Fitting a minibinder to an alginate lyase domain-containing protein

The surface covered by this binder was a largely helical patch on an alginate lyase domain-containing protein from Pseudomonadota. It consisted of nonpolar side chains and small residues, interspersed with polar and positively charged groups. None of the binders was made or tested, and all structures and binding effects are predictions.

The target sequence, possibly one domain of the protein, was: MSKGAWSKFPYAEKAYIYTGAALKKNWDRLHRGDAEPWPDDESVQEAWRLYHQGEFQKAAESGLKAGIAGYAAANKATAIYANYLEKDAGRKLALFEEVARRAEEQQKAEPKYPNAYYLHAYALGRYSQGISVVKALAQGLGGKIKDSLTKAIKPTAPRRMKASNTSPRPSSSIPIPPSPASNMPTPW

The starting binder, 63 residues long, was: MSKKKLSKEELIEFLLYRFIAVDPDLAADFPESDNEEVFLEKLKNTLKSASKYEKLIEEFEKS

Predicted structure:
């Protein structure tokens, strides 16, 4: 049975469309919360462009087509859609299971990539909220989540470095439109 | 189907790590193992007033 069309993001705006160089120019702001590195692969860039625009189903499809390097975009699009937009409890659980499975696949290919472990912990966490506590414990989800959180720890990043306030910061008096991702699952 | 007895410690651990995993701020701040116990203790204190959390533990401990 084919997967149906996903519900559309209800707050689409032209400000969320990062055409051409705009995606790279805004990358650090859009990914301050997850510290995702800028991808060199144009197909991965397109998956993230679709994600930030709110085209979650297209982002997931494009990310998977890009191969392992696109899995973070596909997983993030899928997880955000499942958490905030999917109304059917069964489909929501299936989507979180799929994110976890794809994150495990990415971990095998890229074992030192922290966001494959972060997305895994998130997906298992949200999945476990949709089942009984007894069932979650029987599956060992506490230990699996702990293990993934531990492996998701990133080295010291510029946003976490202690620096004097004399350094310029990308803070602006002009509001920068938020992406769906920065407003919904990762507010930083 | 299993009649395996589940411990209170497993329940508490599960609830804490789940809470961390679904909160982006807590997940980002999750510490290396040397500081984990202090982090978890502070989190437990923050959650102790959550009636839903206490009810789950009480329900589980009744056998």
């Amino acid at each position: 049975m084919s997967k149906g069309a996903w519900s559309k993001f209800p707050y689409a705006e032209k400000a969320y469309i990062y055409t051409g160089a705009a995606l790279k120019k805004n990358w650090d702001r859009l990914h301050r919360g997850d510290a995702e590195p800028w991808p060199d692969d144009e197909s991965v860039q397109e998956a993230w462009r679709l994600y930030h625009q709110g085209e979650f189903q297209k982002a997931a499809e494009s990310g998977l087509k890009a191969g392992i390097a696109g899995y973070a975009a596909a997983n993030k699009a899928t997880a955000i859609y499942a958490n905030y937009l999917e109304k059917d409890a069964g489909r929501k659980l299936a989507l979180f299971e799929e994110v976890a499975r794809r994150a495990e696949e990415q971990q095998k290919a890229e074992p030192k990539y922290p966001n494959a472990y972060y997305l895994h912990a998130y997906a298992l966490g949200r999945y476990s909220q949709g089942i009984s506590v007894v069932k979650a414990l029987a599956q060992g989800l506490g230990g699996k989540i702990k293990d993934s959180l531990t492996k998701a720890i990133k080295p010291t990043a510029p946003r976490r470095m202690k620096a004097s306030n004399t350094s310029p910061r990308p803070s602006s008096s002009i509001p920068i439109p938020p992406s769906p991702a920065s407003n919904m699952p990762t507010p930083w | 189907m299993s009649k395996k007895k589940l411990s209170k410690e497993e329940l508490i651990e599960f609830l804490l790590y789940r809470f961390i995993a679904v909160d982006p701020d807590l997940a980002a701040d999750f510490p290396e193992s040397d500081n984990e116990e202090v982090f978890l203790e502070k989190l437990k204190n923050t959650l102790k007033s959550a009636s839903k959390y206490e009810k789950l533990i009480e329900e589980f401990e009744k056998s």

The binder's first helix laid Phe14, Tyr17, Arg18, Ile20, Ala21 and Val22 along the target between Ala121 and Leu149. Its second helix reached the target's Tyr118, Leu149 and Ile153, while binder residues Leu6 and Phe60 both met the target's Leu137. Each mutant was built on the best design so far, the incumbent, and compared with it.

The first mutant combined A27F and P31A, and it ranked higher. In the binder's second helix, Ala27 had reached only the target's Tyr118, whereas phenylalanine extended to Leu149 and Ala152 as well. Ala31 settled against the target's Ile153, which proline had merely grazed. Elsewhere, binder Glu13 formed a salt bridge with the target's Lys146 and binder Arg18 gained a hydrogen bond to Ser128, although binder Phe30 left Leu149. Fuller coverage of nonpolar surface was a plausible explanation, but the credit could not be divided. Both mutations were kept.

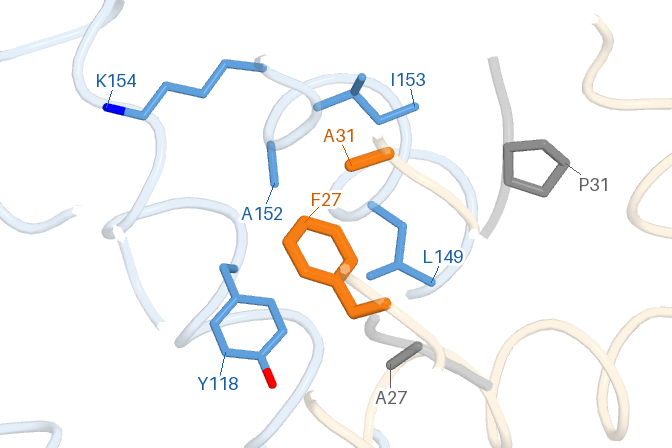
A27F and P31A near target residues Tyr118, Leu149, Ala152 and Ile153, with old side chains gray, new ones orange and target residues blue. Each close-up shows one of several predicted models, with close polar atoms joined by dashes; the text goes by what most predictions agree on, which may be fewer bonds.

With E13D and F27H, predicted binding was reduced. Aspartate is one carbon shorter than glutamate, and at position 13 in the first helix it lost the salt bridge to the target's Lys146. His27 retained the target's Tyr118 but gave up Leu149 and Ala152, as might be expected of a smaller, more polar ring. Either loss could have mattered, and the incumbent stayed.

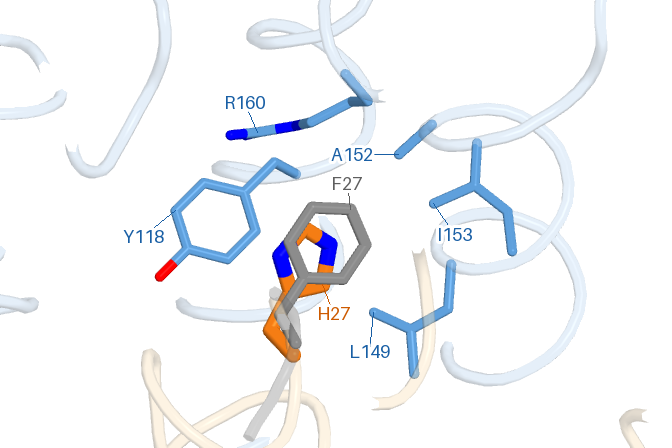
F27H near target residues Tyr118, Leu149 and Ala152, with the old binder superimposed on the new pose.

L6F, Y17W and V22T together gave a better predicted binder. Phe6, in the binder's opening loop, added the target's Ala138 to leucine's contact with Leu137. In the first helix, Trp17 spanned the target's Ile145, Lys146 and Leu149, where the incumbent's tyrosine had met only the latter two. Thr22, similar in shape to valine, preserved the contacts with the target's Gly125 and Arg126, including a backbone hydrogen bond to the arginine. The binder also moved, bringing its Leu56 onto the target's Val133 and costing its Arg18 the hydrogen bonds to Ser128. The larger rings may have buried more nonpolar surface, though no mutation was isolated. All three were carried forward.

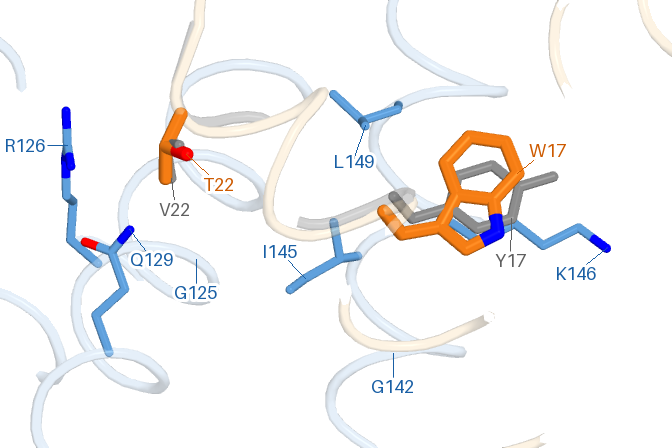
V22T and Y17W beside target residues Gly125, Arg126, Ile145, Lys146 and Leu149.

L11T with L56V left predicted binding essentially unchanged. Position 11 in the first helix only brushed the target's Val133 and Leu137, whether leucine or threonine. In the fourth helix, the shorter Val56 drew back from the target's Val133. That recently acquired contact therefore seemed dispensable. Neither mutation was kept.

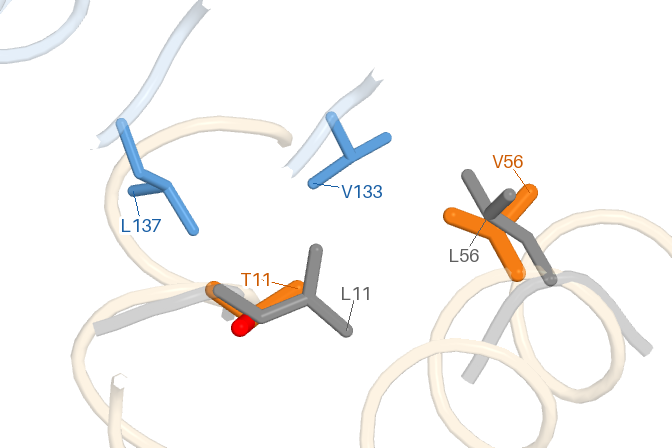
L11T and L56V with target residues Val133 and Leu137.

The mutant carrying T22W, F30W and F60E ranked far lower. Trp22 added the target's Gln129 and hydrogen-bonded to the backbone of Gly125, but the backbone hydrogen bond to Arg126 disappeared, the binder was repositioned, and its Arg18 lost Gln129. Trp30, in the second helix, spread from the target's Ile153 to Leu149 and Thr150. Glu60, in the fourth, abandoned the target's Leu137. Crowding at position 22 and a charge in place of a nonpolar contact were both reasonable suspects. The mutant was discarded despite its new contacts.

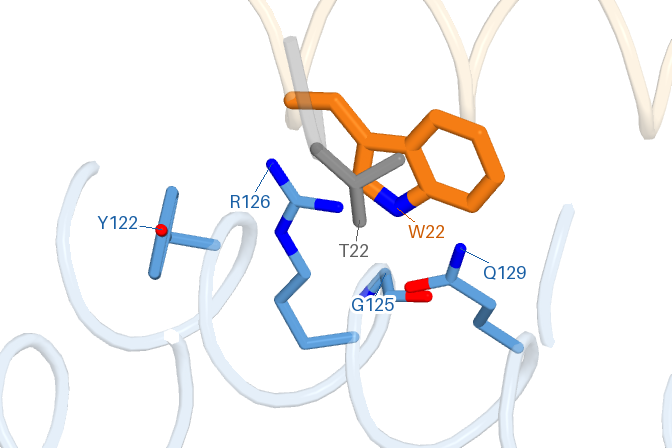
T22W among target residues Tyr122, Gly125, Arg126 and Gln129.

F30W returned alongside F27M, and this pair ranked about level with the incumbent. Flexible, nonpolar Met27 retained phenylalanine's contacts with the target's Tyr118, Leu149 and Ile153, trading Ala152, Ser171 and Ser172 for Ile174. Trp30 again added Leu149. Position 27 thus did not seem to require a ring, and Trp30 looked a less likely cause of the preceding decline. The incumbent was retained.

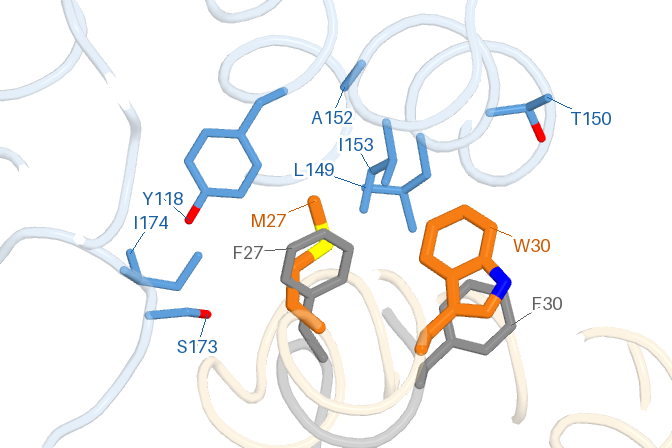
F27M and F30W near target residues Tyr118, Leu149, Ile153 and Ile174.

A mutant with R18Y and F27N was predicted to bind more weakly. Tyr18, in the first helix, kept arginine's contacts with the target's Gly125 and Gln129 and added a hydrogen bond to the glutamine. Asn27, however, held only the target's Tyr118. As the binder reoriented, its Pro24 met the target's Met184, while its Leu56 and Phe60 came away from Val133 and Leu137. Asparagine thus repeated the pattern of histidine, suggesting that position 27 needed nonpolar reach, although each had come with another mutation. The pair was dropped.

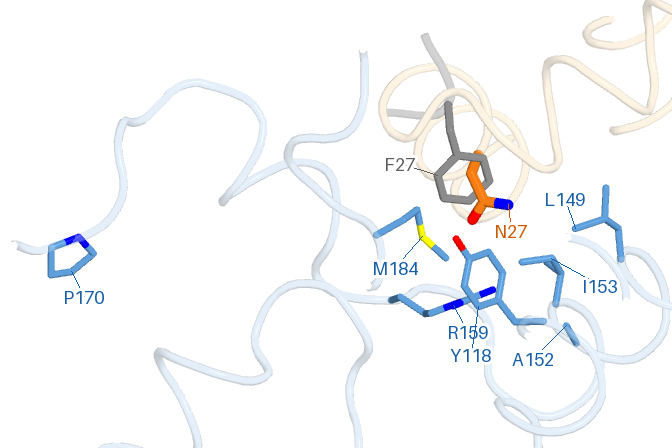
F27N with target residues Tyr118, Leu149, Ala152 and Ile153.

Predicted binding was greatly reduced by F6I and A21L. The mutant could not be placed reliably on the target, so its contacts were unknown. In the incumbent, Phe6 had covered the target's Leu137 and Ala138, and Ala21 had nestled against its Ala121 and Leu149. Since another aliphatic residue, leucine, had served at position 6 earlier, lack of room at position 21 was the likelier explanation. Both mutations were rejected.

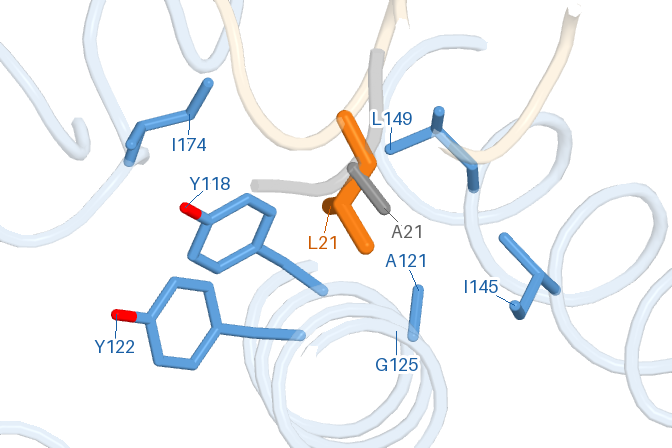
A21L surrounded by target residues Ala121, Tyr122, Gly125, Ile145 and Leu149.

E13Q and A28G made no appreciable difference to the ranking. By this stage the binder's Glu13 only skimmed the target's Lys146, and neutral glutamine found no lasting partner. In the second helix, Gly28 exchanged alanine's faint contact with the target's Ser172 for equally faint ones with Ser167 and Arg169. Binder Pro24 and Phe27 picked up the target's Pro170 and Pro168, respectively, while binder Leu56 lost Val133. The charge at position 13 appeared unnecessary in this setting, and the incumbent remained.

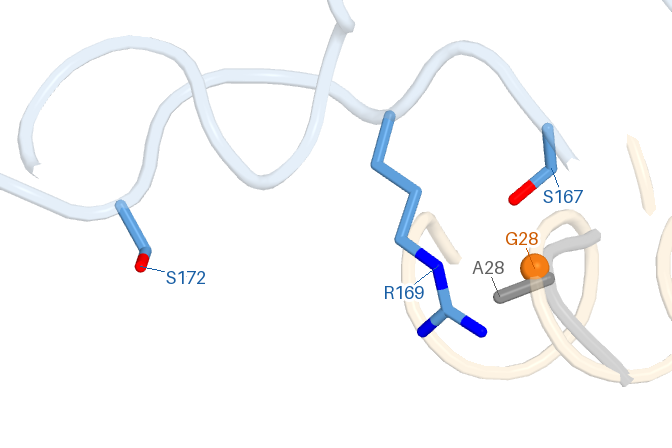
A28G beside target residues Ser167, Arg169 and Ser172.

I20S combined with T22E produced a much poorer predicted binder. No dependable binding arrangement emerged. Both mutations lay in the first helix, where Ile20 had rested against the target's Leu149 and Thr22 against its Gly125 and Arg126. Serine would have removed nonpolar bulk, and glutamate may have fitted badly so close to the target helix, despite the positive charge of Arg126. The effects could not be separated, and neither mutation survived.

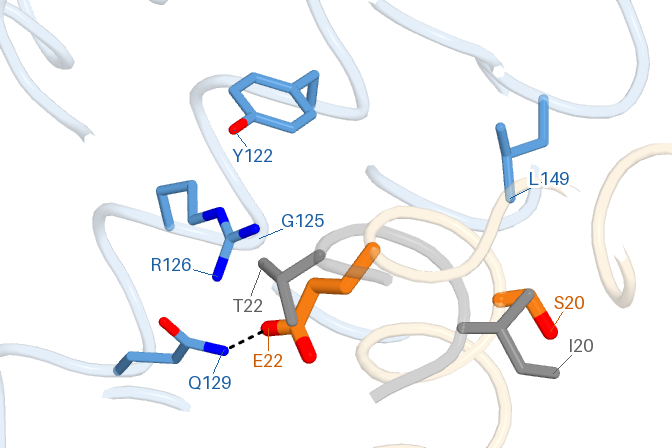
T22E and I20S near target residues Gly125, Arg126, Gln129 and Leu149.

After F6Y and E32D, predicted binding was much as before. Tyr6 kept phenylalanine's contacts with the target's Leu137 and Ala138, and its hydroxyl allowed a hydrogen bond to the Ala138 backbone. In the second helix, Asp32 formed a salt bridge with the target's Arg160, replacing that of glutamate with Arg169. Binder Leu11 also closed on the target's Val133. Exposed polar interactions compete with water, which may explain the lack of gain. The pair was not adopted.

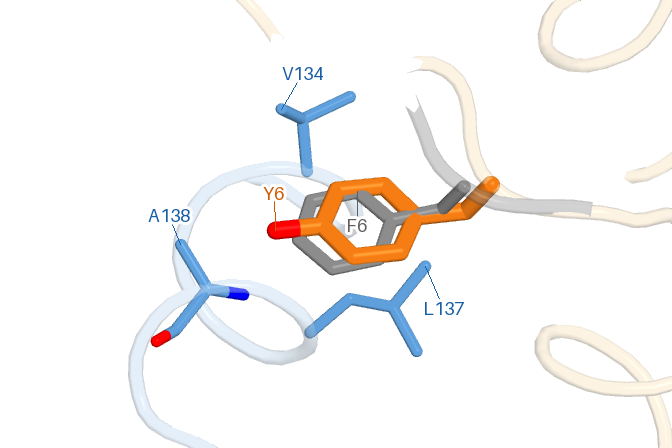
F6Y next to target residues Val134, Leu137 and Ala138.

Another mutant joined F6Y to E10A and L56E, and it ranked about the same as the incumbent. Tyr6 again covered the target's Leu137 and Ala138, this time without the hydrogen bond. Ala10, in the first helix, was as marginal against the target's Leu137 as glutamate had been. Glu56 loosened leucine's contact with the target's Val133, so position 56 apparently tolerated even a charge. None of these mutations was kept.

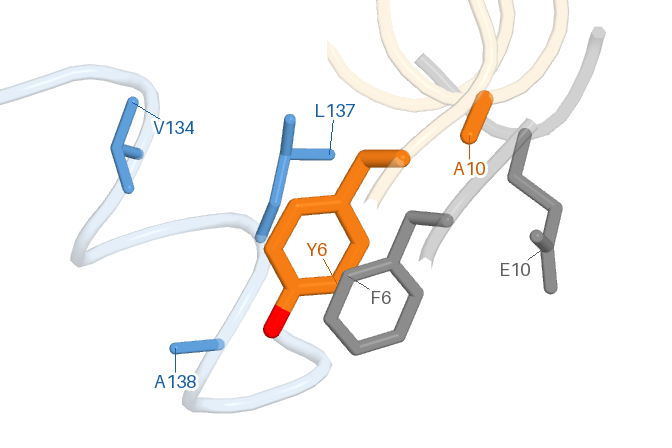
F6Y and E10A near target residues Val134, Leu137 and Ala138.

The combination of A21Y and P24H was predicted to bind far more weakly. Its placement on the target was too uncertain to interpret. Previously, Ala21 had fitted against the target's Ala121 and Leu149, and Pro24, in the second helix, had met its Ile176. Losing the rigid proline may have contributed, but this result and that with leucine both pointed to a tight space at position 21. The incumbent stayed.

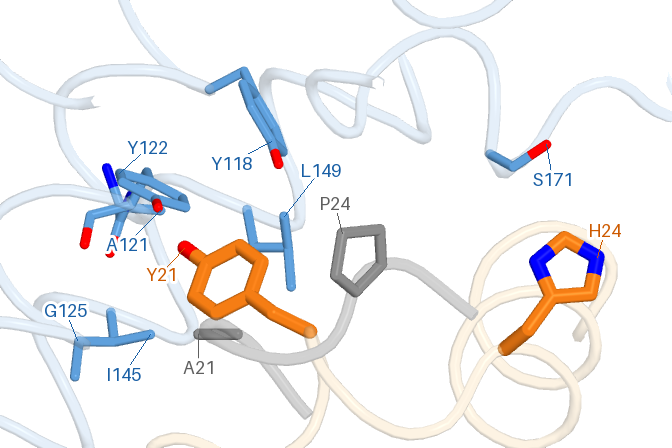
A21Y and P24H with target residues including Tyr118, Ala121, Tyr122 and Leu149.

With F19L and E54Q, predicted binding was improved. Neither position 19 in the first helix nor position 54 in the fourth made sustained contact with the target, before or after, so the contacts did not explain the result. A change in the binder's own packing or charge was conceivable. This mutant became the incumbent.

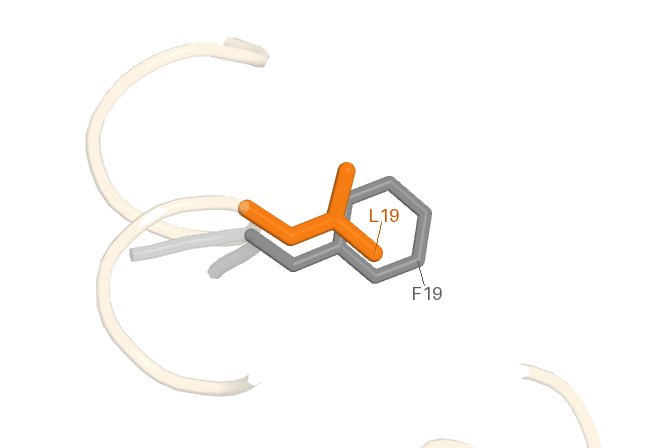
F19L, with no target residue near enough to be drawn.

The ranking hardly moved with L11T, F60V and S63A. Thr11, like leucine, only grazed the target's Val133 and Leu137. Val60 kept phenylalanine's contact with Leu137 and added Val133 and Val134, while Ala63, at the binder's tail, came lightly against Val134. Binder Phe14 also gained Val133. Taken with the glutamate mutant, this suggested that nonpolar character mattered more than size at position 60. The mutations were set aside.

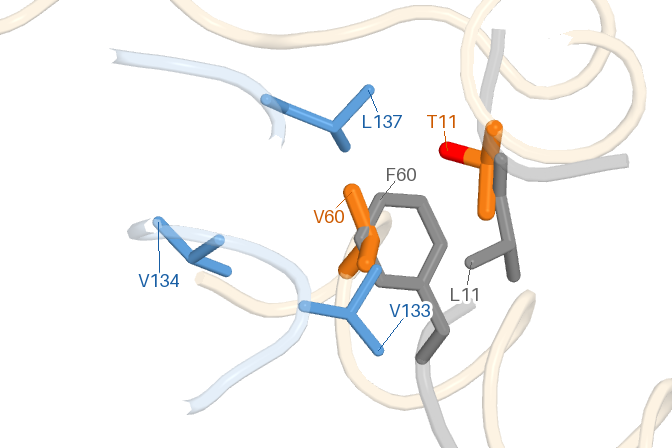
F60V and L11T beside target residues Val133, Val134 and Leu137.

D29G, V38L and L47I gave neither a better nor a poorer predicted binder. Position 29 in the second helix and positions 38 and 47 in the third stayed clear of the target throughout. The binder shifted, and its Phe14 exchanged the target's Leu141 for Val133, with no evident net effect. The incumbent was retained.

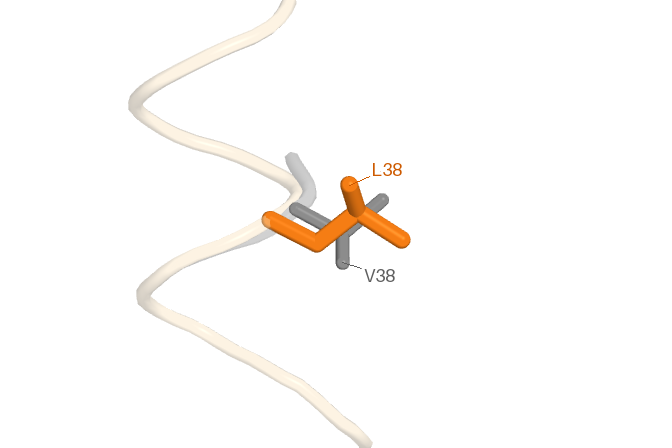
V38L, with no target residue lying close enough to show.

The best design overall was therefore the mutant that introduced F19L and E54Q, which also carried A27F, P31A, L6F, Y17W and V22T. It ranked far higher than the starting binder, and its interface was predicted with confidence.

Its sequence was: MSKKKFSKEELIEFLLWRLIATDPDLFADFAESDNEEVFLEKLKNTLKSASKYQKLIEEFEKS

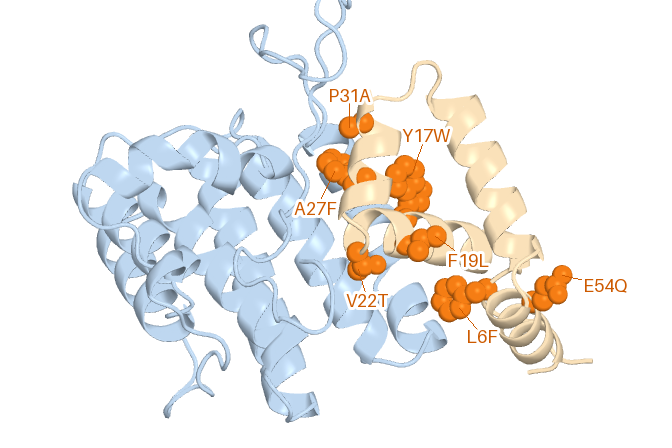
The whole final complex, with the target pale blue, the binder pale orange and side chains that differ from the start shown as orange spheres.

For this target, the predictions favored broad nonpolar coverage around a snugly fitted first helix, with the caveat that every mutant changed several residues. Binder Phe14 covered the target from Ser128 to Gly142 and Arg18 lay across Gly125 and Gln129, though neither was shown to be essential. The favored design had a large ring at binder position 17 over the target's Ile145, Lys146 and Leu149, isoleucine at 20 against Leu149, alanine at 21 against Ala121, and a compact residue such as threonine at 22 against Gly125 and Arg126. Position 27 suited phenylalanine or methionine, reaching the target's Tyr118, Leu149 and Ile153, with an aromatic residue at 30 and alanine at 31 also covering Ile153. The target's Leu137 was well served by a ring at binder position 6 and a nonpolar residue at 60.

The predictions argued against bulk at binder position 21, large or charged residues at 22, small polar residues at 20 or 27, and a charge at 60. They gave little reason to pursue extra hydrogen bonds or different salt bridges at the rim of the interface.